# Designing a minibinder for a Microlunatus AcrR-family regulator

The target is a DNA-binding transcriptional regulator of the AcrR family from Microlunatus.

Target sequence: MPLEDRRAALVSATEPLLERYGRDVSTRQIAEAAGVAEGTIFRAFATKDELIDAVIEEVFDEQRARDAILAIDRSQPLQQRLVTAVAILQERTRRVFALFHALRLRPGWAHADGEDPPAHETLRAKQEHDREQLELVLVDLIGRDADQLRFAPLEAVTALRAAVFSLTHPLLGDESLARPDRIVDLVLHGIARTPTPPSPSPSPHHTEETSC

Starting minibinder: SKEEAVERYAEIARENPDDDDIVLWGALFIGAAAGLDERDIADFGAEIYADHVRRRAREDGESEEYLEYLESPKGRAYYRRFFYLMAAVVASML

Backbone model:
């Protein structure tokens, strides 16, 4: 098995254990979950902490979510495309929150040298870039169906992201509203153009001929 | 102000000694409401939260070695880094 595939398999097996046990997860537990010998872990990662850092980086990586949204079939109706996108964002959001919760009492990925993260300006620049890229991807997902909305696409995207974040959040959310279809329903009905009501006057037949 | 945000967060941590999530997320919500950046949030969040973690660890019967780690410069640096990353990742999600 190529080293890259082995590292990915170990990361994938470790994430749910890290979410459940935090830093207390053992290399034996990881090896059992991954179906490998314990020594195989150390051929791929020098230390348990290096593996945990790789899990954290994988969970926080926004690129996979953006790529998944870019892959959504644009021929589907707008509502279905948005439900799929919300499911992708919500899954990443849940993984991020679960990881912060799991590590809240036992710090993990940051303890290797005790140094501050990269310069604050670099992290702010990365944060702004990631936010802008996700906005662009979501606006692109709406595409020409923007005429179905009462608000500009960017405003719609802002509302959707806020709803995903807040309704998924462990303190702010609500389990019954935190489903992708419910989140999209809530946002879309608030920003969709009102359907034209049926004519209020009696009109047994239109004088216009309809081609069927 | 920054000073008001620090005092408010310290109060939230004292008033909610058994709610890890309120204390964890309180730094971000209070700091954001005060207009503070990620650096400021990491600074005051980490210090007050570290006190909360030490108290919880003591109540949970954690070893004296672990309690000493939490008070060490290395333990404090981890929580500062934790809050800085948390603030940065949350900002990218909104």
């Amino acid at each position: 098995m190529p080293l890259e595939d082995r590292r990915a398999a170990l990361v994938s097996a470790t994430e749910p254990l890290l979410e459940r046990y935090g830093r207390d997860v053992s290399t034996r537990q990881i090896a059992e979950a991954a179906g490998v010998a314990e020594g195989t872990i150390f051929r791929a990662f020098a230390t348990k902490d290096e593996l945990i850092d790789a899990v954290i980086e994988e969970v926080f990586d926004e690129q996979r979510a953006r790529d998944a949204i870019l892959a959504i079939d644009r021929s589907q109706p707008l509502q279905q495309r948005l439900v799929t996108a919300v499911a992708i964002l919500q899954e990443r959001t849940r993984r991020v929150f679960a990881l912060f919760h799991a590590l809240r009492l036992r710090p993990g990925w940051a303890h290797a040298d005790g140094e501050d993260p990269p310069a604050h300006e670099t992290l702010r620049a990365k944060q702004e870039h990631d936010r802008e890229q996700l906005e662009l991807v979501l606006v692109d997902l709406i595409g020409r169906d923007a005429d179905q909305l009462r608000f500009a696409p960017l405003e719609a995207v802002t509302a959707l992201r806020a709803a995903v974040f807040s309704l998924t959040h462990p303190l702010l959310g609500d389990e019954s509203l935190a489903r992708p279809d419910r989140i999209v329903d809530l946002v879309l009905h608030g920003i969709a153009r009102t359907p034209t009501p049926p004519s209020p006057s009696p009109s047994p037949h239109h004088t216009e001929e309809t081609s069927c | 102000s920054k000073e008001e945000a620090v005092e408010r967060y310290a109060e939230i941590a004292r008033e909610n000694p058994d709610d890890d999530d309120i204390v964890l997320w309180g730094a971000l919500f209070i700091g954001a409401a005060a207009g503070l950046d990620e650096r400021d949030i990491a600074d005051f969040g980490a210090e007050i939260y570290a006190d909360h973690v030490r108290r919880r660890a003591r109540e949970d019967g954690e070893s004296e070695e672990y309690l000493e780690y939490l008070e060490s410069p290395k333990g404090r640096a981890y929580y500062r880094r934790f809050f800085y990353l948390m603030a940065a990742v949350v900002a990218s999600m909104l």

All structures and binding effects here are computed rather than measured, and they may be mistaken.

## 1. F29M, Y79W, V89A and V90T

Binder F29 rests against target H169 and L172, while Y79 touches target P107 and hydrogen-bonds to the R104 and L105 backbone. Binder V89 meets target F60 and F100, and V90 meets F165.

Together, the replacements are predicted to impair binding. M29 loses H169 and W79 forms neither hydrogen bond, while A89 and T90 keep their partners. Either loss could contribute.

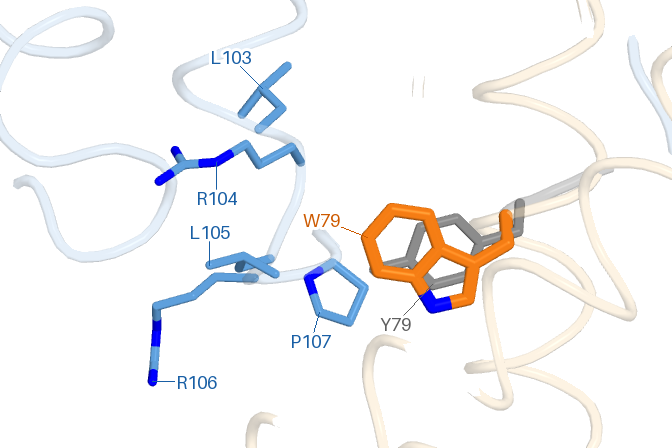
Y79W beside target residues L103 to P107, with the old side chain gray, the new one orange and the target's residues blue. In every panel, a dashed line is a polar contact in that particular model; the text goes by what most predictions agree on, which may be fewer bonds.

## 2. L85F

Binder L85, on helix 5, lies against target F60 and W109. With phenylalanine there, predicted binding is essentially unchanged, so leucine stays. The ring additionally reaches target I56 and L123, suggesting that there is room here but little reward for more nonpolar bulk.

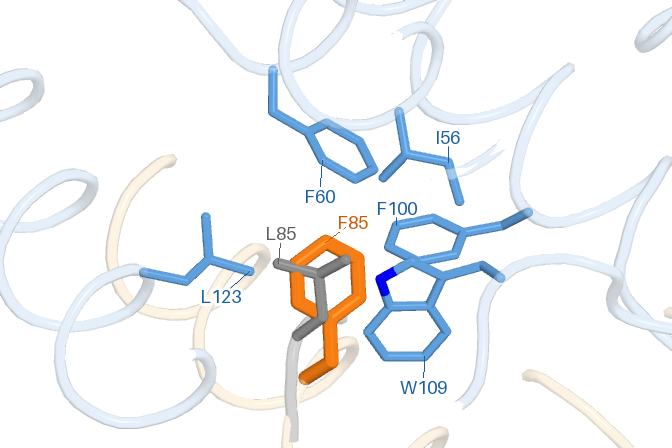
L85F with target I56, F60, F100, W109 and L123.

## 3. F82S

Binder F82 sits among target F100, L103 and W109. Serine is predicted to diminish binding sharply. It makes no lasting target contact, and binder L85 also loses W109. A small polar side chain probably leaves this hydrophobic patch unfilled.

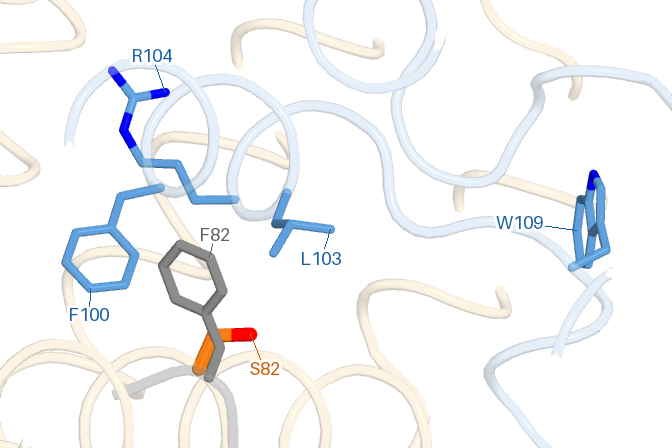
F82S with target F100, L103, R104 and W109.

## 4. M93F

Near the end of helix 5, binder M93 contacts target T93, F97 and F165. Predicted binding is weaker with phenylalanine. The ring gains target R92 and V96, and its backbone bonds to R161, but F97 is lost. Flexible methionine may simply fit better.

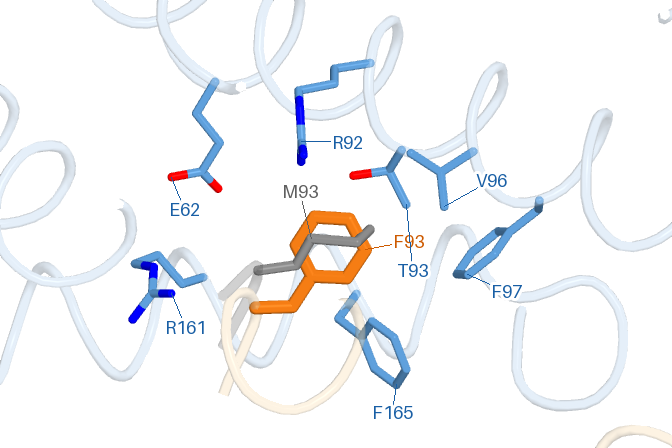
M93F with target R92, T93, V96, F97, R161 and F165.

## 5. A88L

Binder A88 only grazes target Q127. Leucine is predicted to improve binding, and this design becomes the running best. L88 lies against target L123, R124 and Q127, probably covering nonpolar surface that alanine cannot reach, including the aliphatic stems of the polar residues.

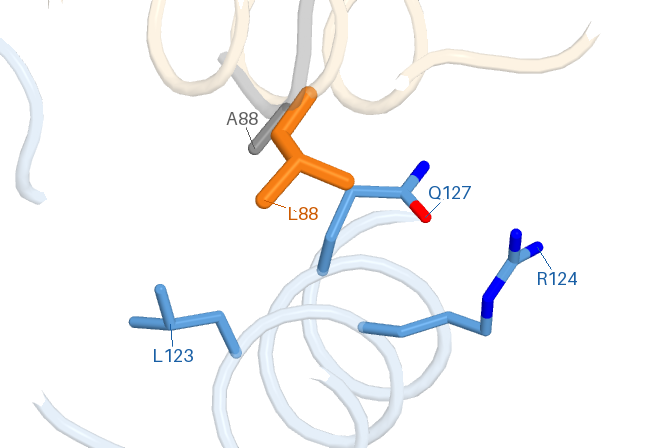
A88L with target L123, R124 and Q127.

## 6. M86Y

Binder M86 leans on target F100. Tyrosine makes predicted binding much weaker. It still touches F100, but binder Y79 loses target P107 and the binder M93 backbone loses its bond to target R161. The bulky ring may disturb how helix 5 sits.

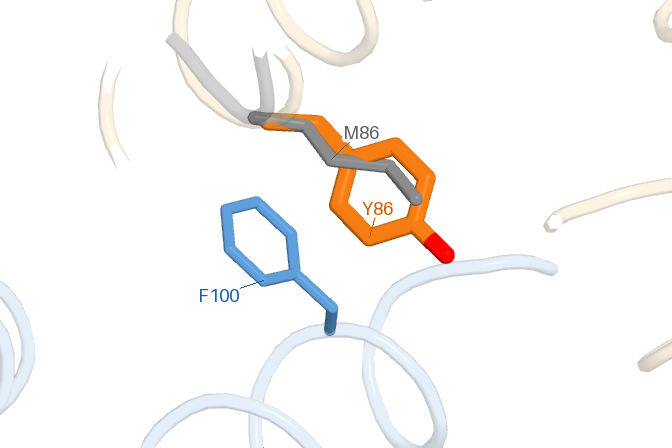
M86Y with target F100.

## 7. F29M

This time binder F29, which spans target H169 and L172 from helix 2, is replaced alone. The change is predicted to impair binding. Methionine keeps only L172, so the ring's contact with histidine likely matters. This could account for some of the result in step 1.

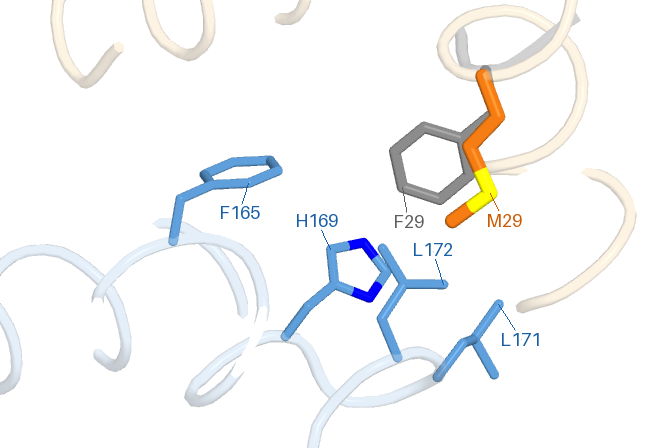
F29M with target F165, H169, L171 and L172.

## 8. E38L, Y84I, L85T and L88W

Binder E38 forms a salt bridge with target R124. Y84 touches target H120 and L123 and bonds to the H120 backbone, L85 meets W109, and L88 covers L123, R124 and Q127.

Predicted binding is far weaker for this set. The salt bridge disappears, I84 retains only a touch on H120, and T85 trades W109 for F60. W88 adds a hydrogen bond to H120, which apparently cannot compensate. No single replacement can be blamed.

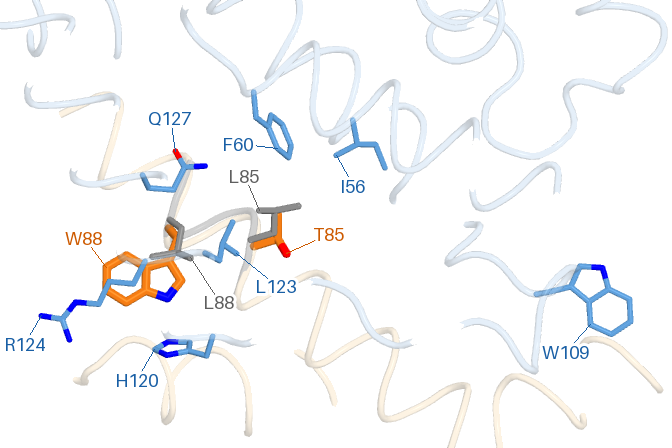
L88W and L85T with target F60, W109, H120, L123, R124 and Q127.

## 9. Y66V, F82Y, L88F and A91E

Binder Y66 touches target P107 and bonds to the L105 backbone. F82 meets target F100 and L103, L88 spans L123, R124 and Q127, and A91 skims Q127 and R131.

The combination is predicted to diminish binding. Y82 gains a bond to the F100 backbone, F88 reaches H120 and E91 settles against Q127. However, V66 loses both partners, and binder D20, Y49 and Y79 shed contacts along target R104 to P107. A looser hold on that stretch may outweigh the gains.

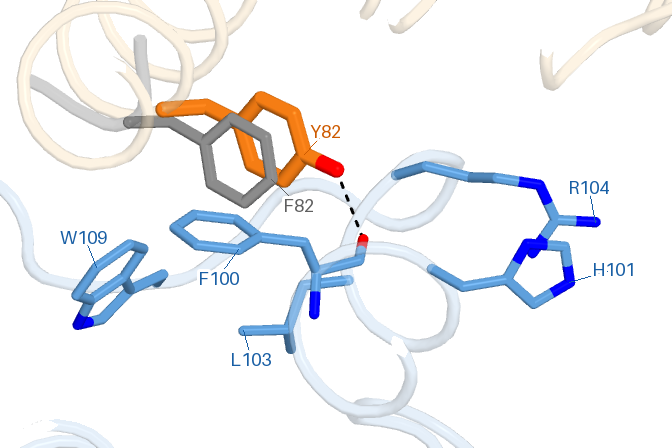
F82Y with target F100, H101, L103, R104 and W109.

## 10. D21E, Y66F, F82L and Y84W

Binder D21 bonds to target H101 and touches L171. As before, Y66 engages target L105 and P107, F82 meets F100 and L103, and Y84 meets H120 and L123.

Predicted binding holds about level, and none of these replacements is kept. Each largely preserves its partners, although F66 cannot bond to L105. Set beside step 3, L82 suggests that this position needs hydrophobic bulk more than aromaticity.

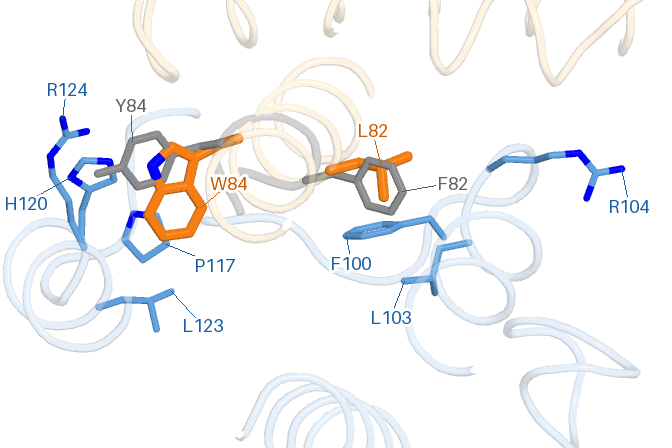
F82L and Y84W with target F100, L103, H120 and L123.

## 11. Y79E

Binder Y79 lies against target P107 and bonds to the L105 backbone. Glutamate is predicted to impair binding. It finds no stable partner, binder Y69 and L70 lose P107, and the salt bridge from binder E62 to target R106 disappears. The ring probably helps seat this target loop.

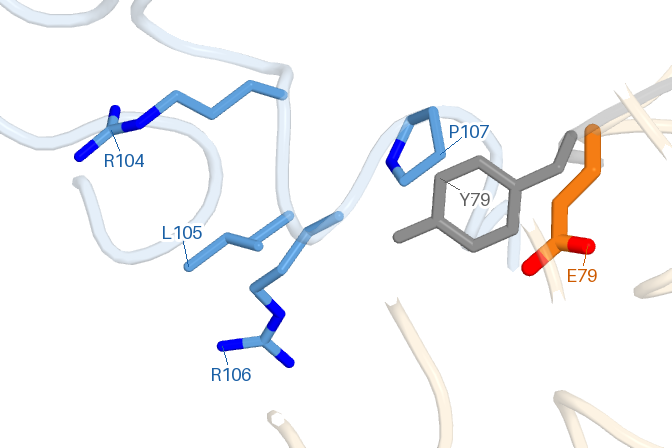
Y79E with target R104, L105, R106 and P107.

## 12. Y66L

Binder Y66, on helix 4, also contacts target P107 and the L105 backbone. Leucine leaves predicted binding much the same and is not adopted. L66 merely brushes target R106, so the tyrosine's contacts seem dispensable, and their loss alone is unlikely to explain step 9.

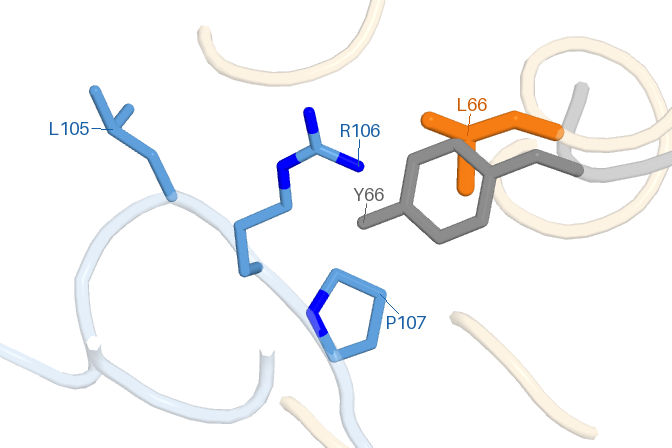
Y66L with target L105, R106 and P107.

## 13. L85R

In the running best, binder L85 touches target W109. Arginine is predicted to boost binding and is carried forward. R85 forms a salt bridge with target E57 while lying along F60 and L123. Its long stem likely supplies nonpolar contact while its tip reaches a charge that leucine and phenylalanine cannot pair with.

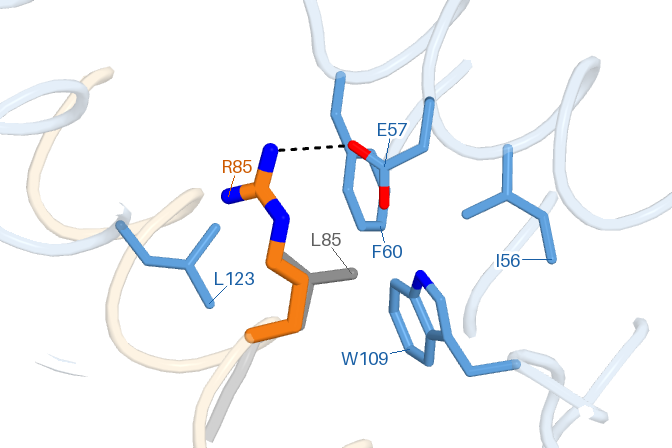
L85R with target I56, E57, F60, W109 and L123.

## 14. R39E, F44M, L67I and Y79F

Binder R39 touches target H120, while F44 and L67 have no regular target partner. Y79 meets target P107 and bonds to the L105 backbone.

Predicted binding is stronger, and all four replacements enter the running best. E39 hydrogen-bonds to H120, while M44 and I67 remain off the interface. F79 keeps P107 without the backbone bond, suggesting that the hydroxyl is expendable. The new H120 bond may help, but the credit cannot be divided.

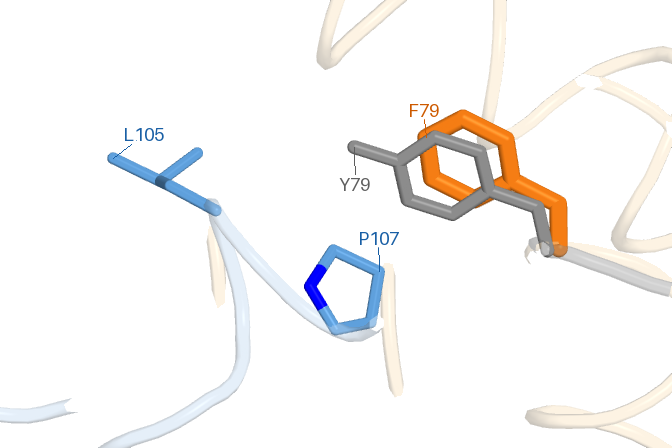
Y79F with target L105 and P107.

## 15. L24F

Binder L24, on helix 2, rests against target F100. Phenylalanine is predicted to impair binding severely. The ring keeps F100 and adds R104, yet binder I22 loses target L171, and F82 and R85 both lose W109. The extra bulk may push neighbouring contacts out of place.

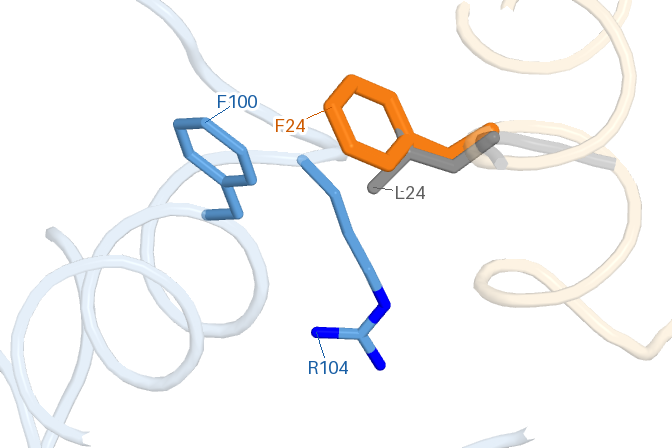
L24F with target F100 and R104.

## 16. E38V, Y66W, K74H and M86K

Binder E38 and K74 lightly touch target R124 and D113, respectively. Y66 engages target R106 and the L105 backbone, and M86 meets F100.

Here predicted binding is much weaker. The binder shifts on the target: V38, W66 and H74 have no persistent partners, K86 bonds to the target L172 backbone, and binder D20 loses its salt bridge to target R104. Putting a charge beside F100 is a plausible cause, though it is not isolated.

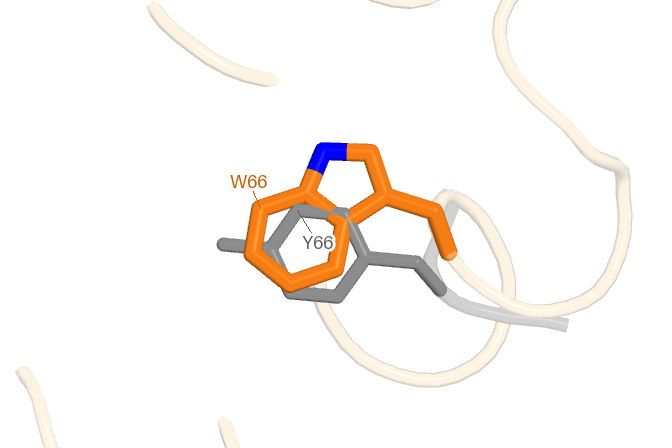
Y66W, with the old binder laid onto the new pose and no target residue near enough to draw.

## 17. I12V

Binder I12, on helix 1, makes no sustained target contact. Valine has no appreciable effect on predicted binding, so isoleucine remains. V12 is also off the interface, where losing a methyl group presumably matters little.

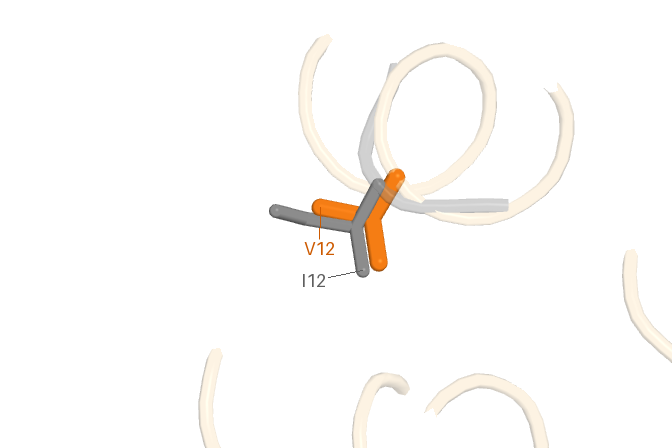
I12V, with no target residue near enough to draw.

## What this target wants from a binder

The best design comes from step 14 and carries R39E, F44M, L67I, Y79F, L85R and A88L. Its predicted binding is far stronger than the starting design's, and its interface is modelled with confidence.

Final minibinder: SKEEAVERYAEIARENPDDDDIVLWGALFIGAAAGLDEEDIADMGAEIYADHVRRRAREDGESEEYIEYLESPKGRAYFRRFFYRMALVVASML

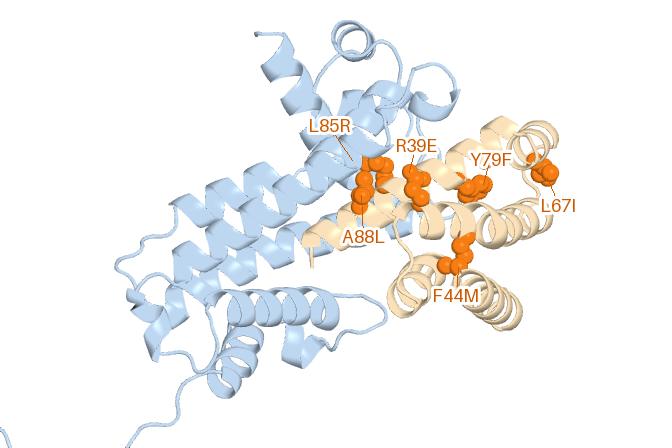
The final complex, with the target pale blue, the binder pale orange and the side chains that differ from the start as orange spheres.

The predictions favor a closely fitted hydrophobic face on binder helices 2 and 5. It needs a sizeable nonpolar residue at 82 against target F100 and W109, leucine at 24 and methionine at 86 beside F100, and methionine at 93 against F97 and F165. Phenylalanine suits both 29, by target H169, and 79, by P107. Leucine at 88 covers target L123, R124 and Q127.

Among polar contacts, arginine at 85 paired with target E57 has the clearest support. The modelled interface also pairs binder D20 with target R104 and E39 with H120, though neither is tested alone. Position 66 tolerates leucine.

The predictions argue against serine at 82, glutamate at 79, methionine at 29, and aromatic rings at 24, 86 or 93. Added bulk appears to pay where it fills an open space, as at 88, and to cost where it unsettles existing contacts.